The binder covered a surface of the target formed by one face of a helix, the loop that follows it, and nearby stretches of loop. This surface was largely nonpolar, with acidic side chains and exposed backbone around it. The target was a DUF177 domain-containing protein from Bacillota, possibly a single domain of the full protein, and the binder was a 70-residue minibinder with three helices. Every structure and outcome described here was computed rather than measured.

Target sequence: MNIDLSNLLNSSDSVHHLNGEVNNQLIDLDLGDYKIVEPIKYNGYIYKSSSSYDINIDIAYKYETKCARCLHSTIKEVKTSVAGELLNYGEKPEASVKDDDVISLEKDGILDIDKHIIGEVVSSLPMKTLCAENCKGICPQCGTDLNTESCDCLDEYIDPRFEKLKDFFVKD

Starting binder sequence: DMFMYEMAYKEFKAVMKALQAGEYVPEKAAIRITENLIRLSEEAGVDEKKVLLYKWQLKWIKRYYKRQNQ

In silico complex, binder last:
């Protein structure tokens, strides 16, 4: 969604509410094992202070990735936010303002909200995901999914030095 | 040049794969590799959308290490 700030300057309201969805802009992003599940939902506001405009947007999205223990595909929801001071294209923040606390307008003075929402989604993806808190994972020897099956890798261990003695004990 | 960009991209993908697998990557190295990718992609005239993605992934990397230091 593109917002022309000149419309905000003509308003006597100090707060402008925003809500919407981001769709069909993520299909080409290369995020490795991660896939963003559309739509991304957002709700927030732009407000005018005495000398600046500020924005605050709450974001809810889902992502799909592999469980860190069993490697099955799983979907999780994340809630995050974007907040900052609006600056014109090419303006630099004052030294006391962090780059993360600034949102720059496009060259034509329009705010591309979708770009900033997608940026927050990409930068907020969790590093590890489990399909369930109690996921048992895979067997490190054979790769069996211990959530649905079992294996006997531990039950069949025999020290090679004792392999010859095996027949001796069985004869009894 | 495009060759330098392609080599930087391969190195960046290796860093991301290692981080997602939980392997140790030094913070300064991960950031430098990603900043180098961004610089070389801009110099090579790579598609603006790809460069923007790399900048978002640099932010993801910085947030990852910030959480690890807490």
């Amino acid at each position: 969604m593109n917002i022309d700030l000149s419309n905000l300057l003509n308003s006597s309201d100090s707060v402008h509410h925003l809500n919407g969805e981001v769709n069909n802009q993520l299909i080409d992003l290369d995020l490795g094992d991660y896939k963003i599940v559309e739509p991304i939902k957002y709700n927030g506001y732009i407000y005018k202070s005495s000398s600046s405009y500020d924005i605050n947007i709450d974001i809810a999205y889902k992502y799909e990735t592999k469980c860190a223990r069993c490697l099955h595909s799983t979907i999780k929801e994340v809630k995050t936010s974007v907040a900052g001071e609006l600056l014109n294209y090419g303006e630099k923040p004052e030294a006391s303002v962090k780059d993360d606390d600034v949102i720059s307008l496009e060259k034509d003075g329009i705010l591309d909200i979708d770009k900033h929402i997608i940026g927050e989604v990409v930068s907020s993806l969790p590093m590890k995901t489990l399909c369930a808190e109690n996921c048992k994972g895979i067997c490190p020897q054979c790769g069996t999914d211990l959530n649905t099956e079992s294996c006997d890798c531990l039950d069949e261990y025999i020290d090679p030095r004792f392999e010859k003695l095996k027949d001796f004990f069985v004869k009894d | 040049d495009m060759f330098m960009y392609e080599m930087a991209y391969k190195e960046f993908k290796a860093v991301m794969k290692a981080l997602q697998a939980g392997e140790y990557v030094p913070e300064k190295a991960a950031i430098r590799i990603t900043e180098n990718l961004i610089r070389l992609s801009e110099e090579a005239g790579v598609d603006e959308k790809k460069v923007l993605l790399y900048k978002w992934q640099l932010k993801w990397i910085k947030r990852y290490y910030k959480r690890q230091n807490q």

In the starting design, the binder's third helix lay against the target from Lys115 to Met127, while its first helix reached the target's Asp30 and Tyr34. Each trial made one replacement in the best design so far and was compared with that design.

## Trial 1: Tyr9 to Lys

Tyr9, in the binder's first helix, formed a hydrogen bond with the target's Asp30. Replacing it with Lys was predicted to improve binding, and the replacement was carried forward.

Lys9 had no steady contact with the target. Elsewhere, the binder's Leu19 now packed against the target's Met127, Trp60 against Tyr34, and Arg63 against Ser124. The gain may have come from this closer fit, or from added positive charge near the acidic Asp30 loop.

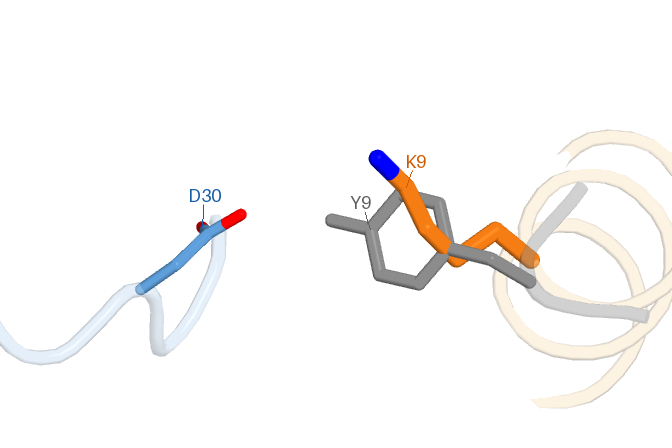
Tyr9 to Lys beside the target's Asp30, with the old side chain in gray, the new one in orange and target residues in blue. Here and below, any dashes link polar atoms that lie close in one sampled model; the text counts only contacts that most of the models share.

## Trial 2: Gln20 to Asn

Gln20, also in the first helix, rested against the target's Met127. With Asn there, the binder was less likely to bind, by the model, so Gln stayed.

Asn20 only grazed the target's Tyr34, Met127 and Lys128, and the packing gained in trial 1 disappeared. Asn has the same amide group on a side chain one carbon shorter, which probably left it unable to reach far enough.

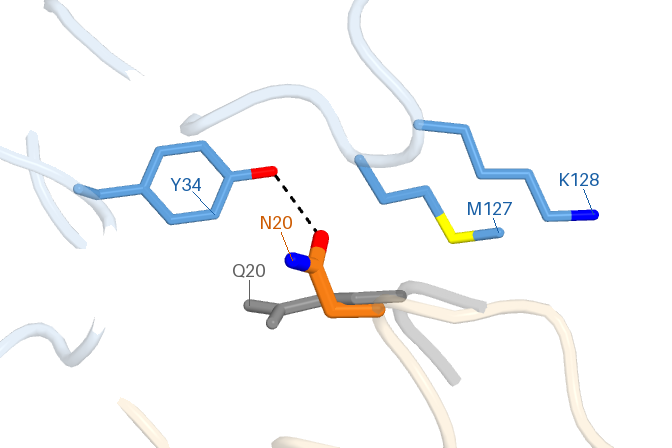
Gln20 to Asn, with the target's Tyr34, Met127 and Lys128.

## Trial 3: Arg63 to Gln

From the binder's third helix, Arg63 formed a salt bridge with the target's Glu120, hydrogen-bonded to Ser123, and packed against Ser123 and Ser124. The replacement was predicted to impair binding severely and was discarded.

Gln63 made only faint contact with those serines. Being shorter and neutral, it could not supply the salt bridge, which suggests that this edge of the site suited a long, positively charged side chain.

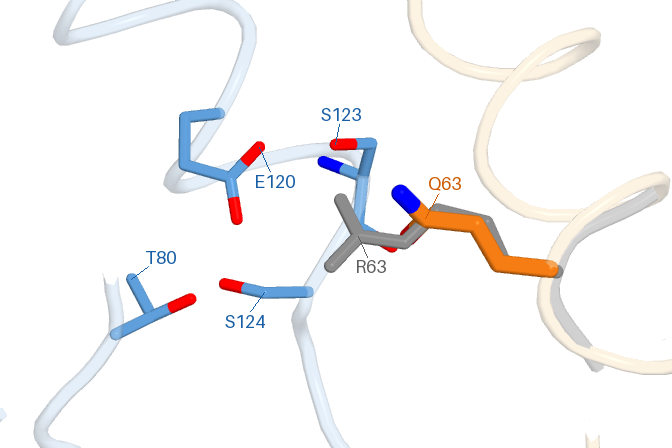
Arg63 to Gln near the target's Thr80, Glu120, Ser123 and Ser124.

## Trial 4: Trp56 to Tyr

Trp56, in the third helix, lay across the target's Lys115, Ile118, Gly119 and Val122. By the model, the Tyr variant was far less likely to bind, and Trp was retained.

The variant could not be placed on the target with confidence, so its contacts could not be read. Gly119 has no side chain and leaves a shallow hollow on the target helix. The broad indole of Trp plausibly fitted there in a way that the narrower, hydroxyl-tipped ring of Tyr did not.

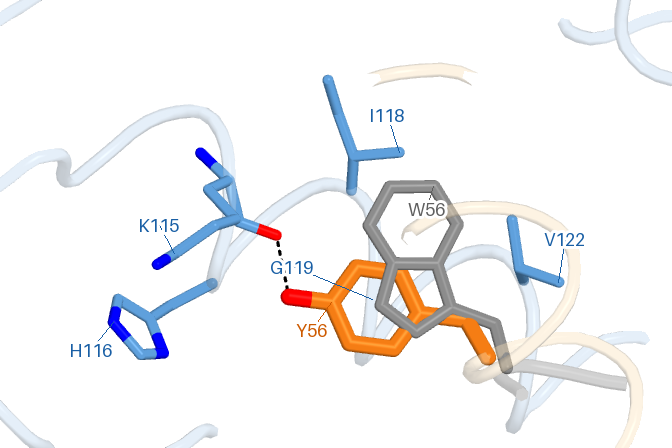
Trp56 to Tyr, shown with the target's Lys115, His116, Ile118, Gly119 and Val122.

## Trial 5: Tyr64 to Phe

Tyr64, late in the third helix, packed against the target's Met127. Changing it to Phe left predicted binding about the same, and the best design so far kept Tyr.

Phe64 touched Met127 as well. The two residues differ only by a hydroxyl group, which apparently added little to this nonpolar contact.

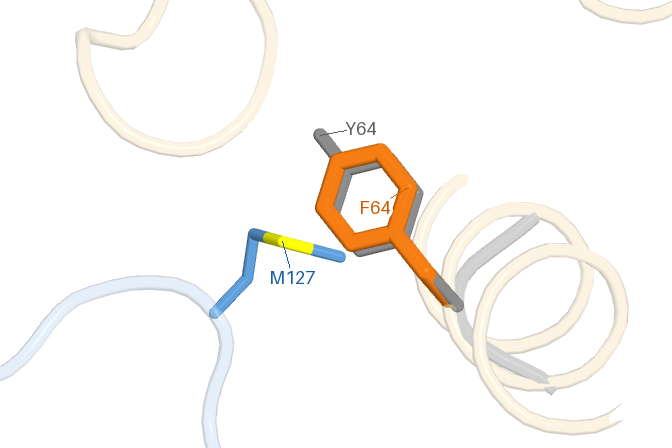
Tyr64 to Phe next to the target's Met127.

## Trial 6: Trp60 to Arg

Trp60, in the third helix, packed against the target's Tyr34, Ser123, Leu125 and Met127 and hydrogen-bonded to the backbone of Leu125. Arg was predicted to improve binding greatly, and this variant became the best design so far.

Arg60 gave up Tyr34 but kept the other contacts and added a hydrogen bond to the backbone of Pro126. The backbone of the binder's Trp56 gained a hydrogen bond to the target's Ser123, while Arg63 lost its bond to Ser123 and its packing on Ser124. Arg probably suited this loop because its flexible stem can lie along nonpolar groups while its tip donates hydrogen bonds to exposed carbonyls.

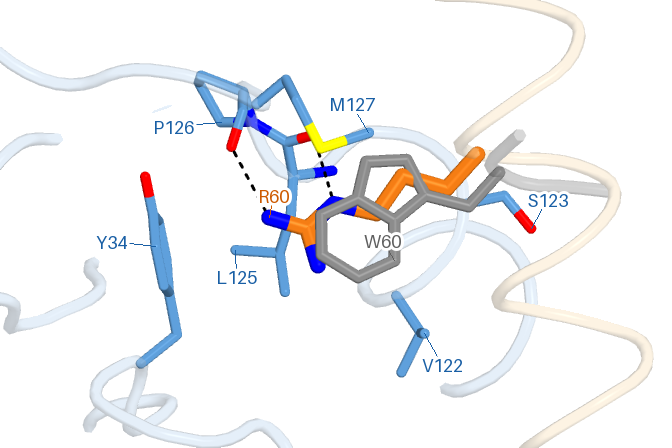
Trp60 to Arg among the target's Tyr34, Val122, Ser123, Leu125, Pro126 and Met127.

## Trial 7: Tyr64 to Ala

The binder's Tyr64 still leaned on the target's Met127 when it was cut back to Ala. The variant was about as likely to bind, by the model, and was not adopted.

Even Ala64 reached Met127. The binder's Arg63 regained its packing on the target's Ser124, and the Trp56 backbone lost its hydrogen bond to Ser123. The aromatic ring seemed dispensable, perhaps because Met127 lay close enough for a methyl group to serve.

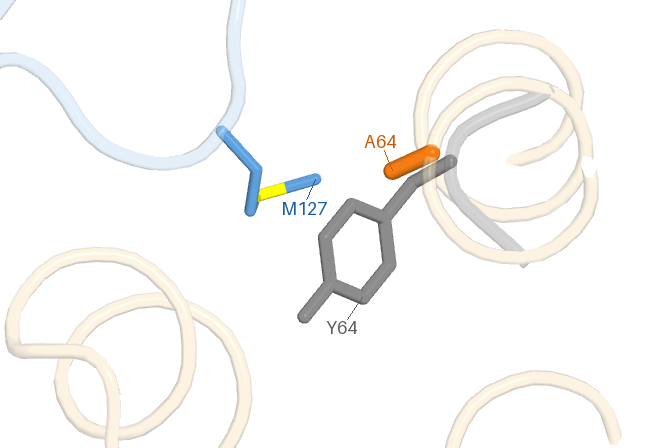
Tyr64 to Ala, with the target's Met127.

## Trial 8: Trp56 to Thr

At this stage the binder's Trp56 covered the target's Ile118, Gly119 and Val122, and its backbone hydrogen-bonded to Ser123. Thr was predicted to impair binding, so Trp stayed.

Thr56 packed against Gly119, Val122 and Ser123 but lacked the Ile118 contact and the backbone hydrogen bond. The binder's Arg63 recovered its bond to Ser123 and its packing on Ser124. The smaller side chain probably left part of the nonpolar patch uncovered. Size was unlikely to be the whole explanation, since the larger Tyr had brought a steeper predicted loss, though in an earlier design.

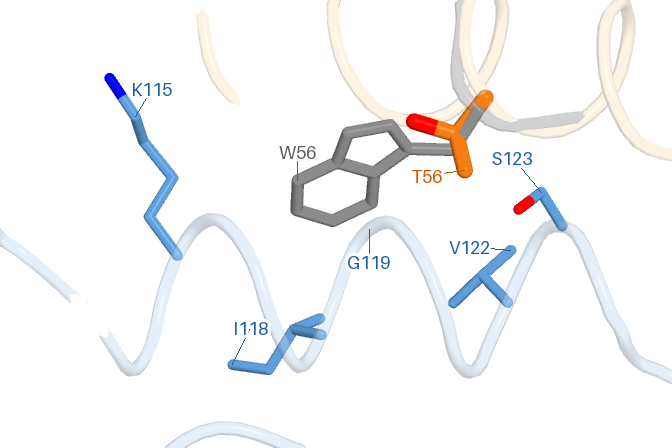
Trp56 to Thr against the target's Lys115, Ile118, Gly119, Val122 and Ser123.

## Trial 9: Lys59 to Ser

Lys59, in the third helix, formed a salt bridge with the target's Asp100. The model showed no real change in binding with Ser, and Lys was kept.

Ser59 hydrogen-bonded to the target's Ser123 instead, while the binder's Trp56 backbone lost its bond to that residue. Either the salt bridge was worth little, as is common for those exposed to water, or the new hydrogen bond offset the losses.

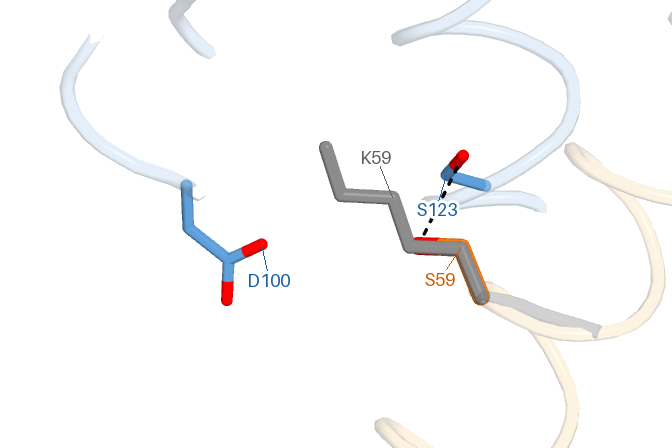
Lys59 to Ser, with the target's Asp100 and Ser123.

## Trial 10: Arg60 to Tyr

The binder's Arg60 packed against the target's Ser123, Leu125 and Met127 and hydrogen-bonded to the backbone of Leu125 and Pro126. Tyr made the design far less likely to bind, by the model, and was dropped.

Tyr60 kept all of these contacts, so they did not explain the result. Elsewhere, the binder's Gln20 lost the target's Tyr34, Leu53 lost Val122, and the Trp56 backbone lost Ser123, although Arg63 regained a hydrogen bond to Ser123. Both Trp and Tyr fared much worse than Arg here, so positive charge may have mattered, or a rigid ring may have disturbed the surrounding fit.

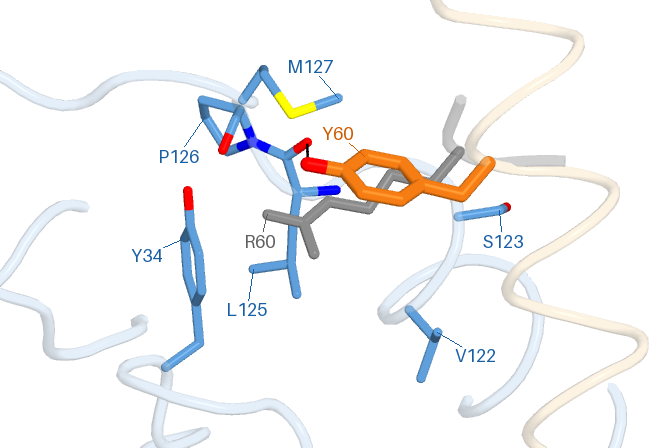
Arg60 to Tyr among the target's Tyr34, Val122, Ser123, Leu125, Pro126 and Met127.

## Trial 11: Trp56 to Gly

This replacement removed the binder side chain that lay over the target's Ile118, Gly119 and Val122. It was predicted to impair binding sharply and was not carried forward.

Gly56 retained only the backbone hydrogen bond to Ser123. The binder's Leu53 lost contact with the target's Asp30, and its Glu48 came close to the like-charged Glu106 of the target. Lost nonpolar packing was the likely main cause, and Gly also tends to destabilize helices.

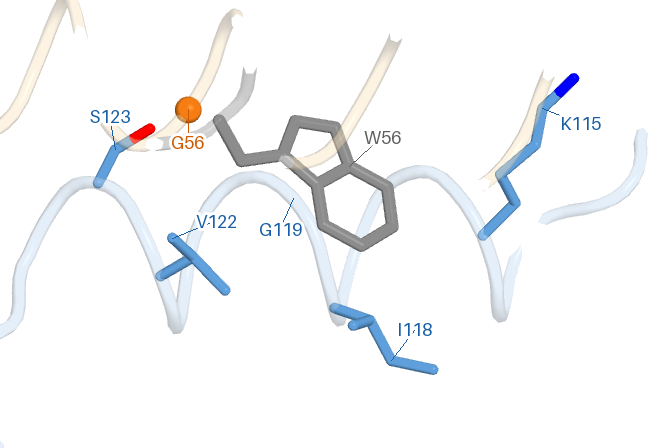
Trp56 to Gly, shown with the target's Lys115, Ile118, Gly119, Val122 and Ser123.

## Trial 12: Gln57 to Arg

Gln57, in the third helix, packed against the target's Val122. With Arg in its place, the model rated the design much less likely to bind, and Gln remained.

Arg57 left Val122, packed against the target's Leu31 and hydrogen-bonded to the backbone of Asp30. The salt bridge between the binder's Lys13 and Asp30 disappeared. The longer, charged side chain may have crowded or repelled Lys13, costing more than its new contacts returned.

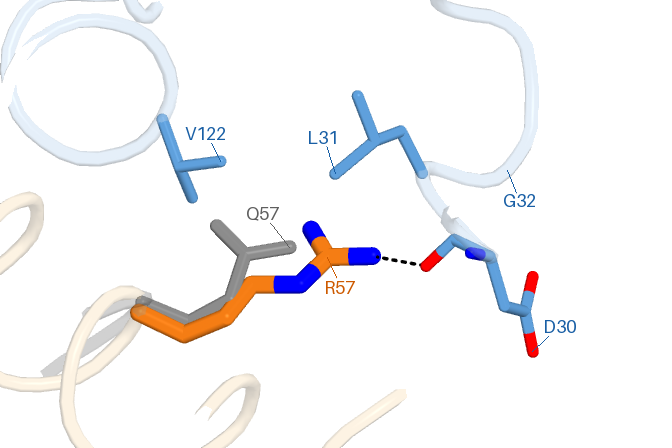
Gln57 to Arg near the target's Asp30, Leu31, Gly32 and Val122.

## Trial 13: Tyr24 to Glu

Tyr24 sat in a binder loop and had no steady contact with the target. Predicted binding was essentially unchanged with Glu, and the replacement was not kept.

Glu24 made no lasting contact either. The position was probably too far from the interface for its ring or charge to matter.

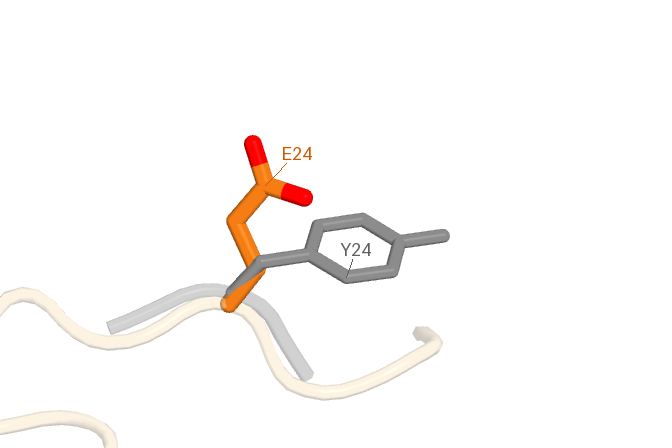
Tyr24 to Glu, with no target residue close enough to be drawn.

## Trial 14: Glu42 to Lys

Glu42, in the binder's second helix, did not consistently touch the target. Reversing its charge had little effect on predicted binding, so Glu stayed.

Lys42 also remained clear of the target. Adding positive charge away from the interface did not appear to be useful in itself.

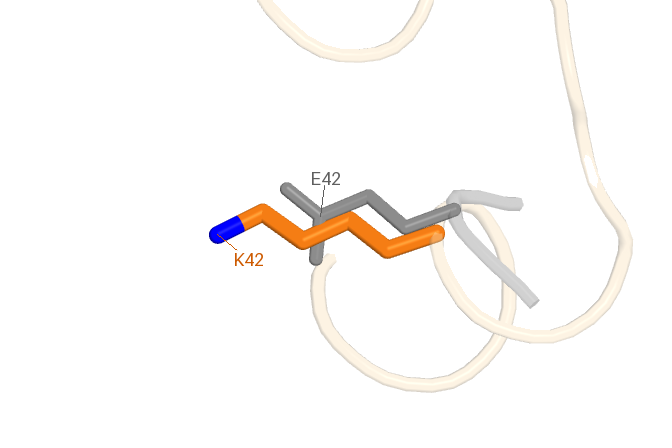
Glu42 to Lys, with no target residue near enough to be shown.

## Trial 15: Gln20 to Met

The binder's Gln20 now packed against both Tyr34 and Met127 of the target. By the model, the Met variant was about equally likely to bind, and the best design so far stood.

Met20 kept both contacts. Met is similar to Gln in length but nonpolar, whereas the disfavored Asn was shorter, so reach seemed to matter more here than the amide group.

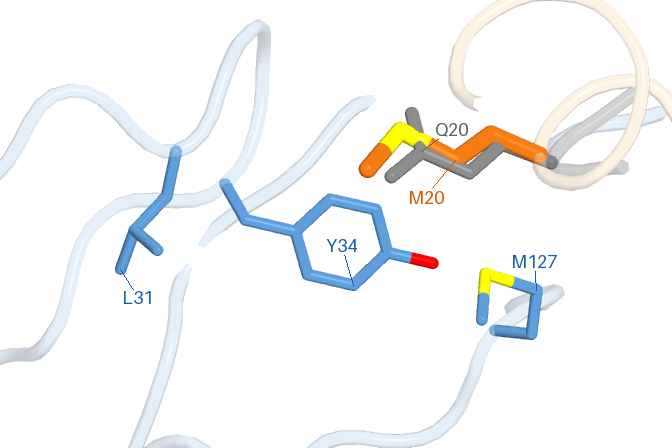
Gln20 to Met, with the target's Leu31, Tyr34 and Met127.

## Trial 16: Tyr64 to Phe

The binder's Tyr64, still against the target's Met127, was again replaced with Phe, this time with Arg60 present. Predicted binding hardly moved, and Tyr was retained.

Phe64 preserved the Met127 contact, suggesting that the hydroxyl was just as unimportant alongside Arg60 as it had been alongside Trp60.

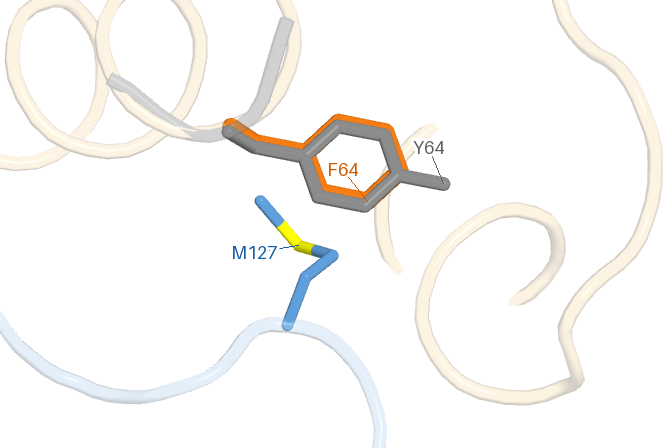
Tyr64 to Phe beside the target's Met127.

## The overall best design

The best design came from trial 6 and carried two replacements, Tyr9 to Lys and Trp60 to Arg. By the model, it was far more likely to bind than the starting design, and its interface was predicted with confidence.

Final binder sequence: DMFMYEMAKKEFKAVMKALQAGEYVPEKAAIRITENLIRLSEEAGVDEKKVLLYKWQLKRIKRYYKRQNQ

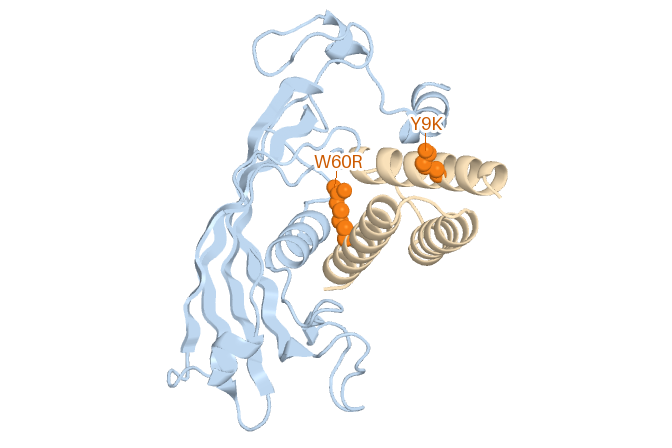
The whole final complex, with the target in pale blue, the binder in pale orange and the side chains that differ from the start as orange spheres.

## What the predictions favored

The binder's third helix carried most of the interface. The predictions favored Trp at position 56, covering the target's Ile118, Gly119 and Val122, and Arg at position 60, bonding to the backbone of Leu125 and Pro126. They also favored Arg at 63, paired with the target's Glu120, and Gln over Arg at 57, against Val122. The binder's Leu52 and Leu53 added packing but were never varied.

In the first helix, position 20 called for a side chain long enough to reach the target's Tyr34 and Met127, either Gln or Met, and Lys was preferred to Tyr at position 9. The binder's Lys13 paired with the target's Asp30, and Met16 and Leu19 packed against Met127, though none was tested directly. Binder positions 24, 42, 59 and 64 tolerated the replacements tried.

The predictions argued against replacing Trp56 with Tyr, Thr or Gly, putting an aromatic ring at 60, trading Arg63 for a shorter neutral residue, shortening position 20, or placing Arg at 57, where it came at the expense of the Lys13 salt bridge.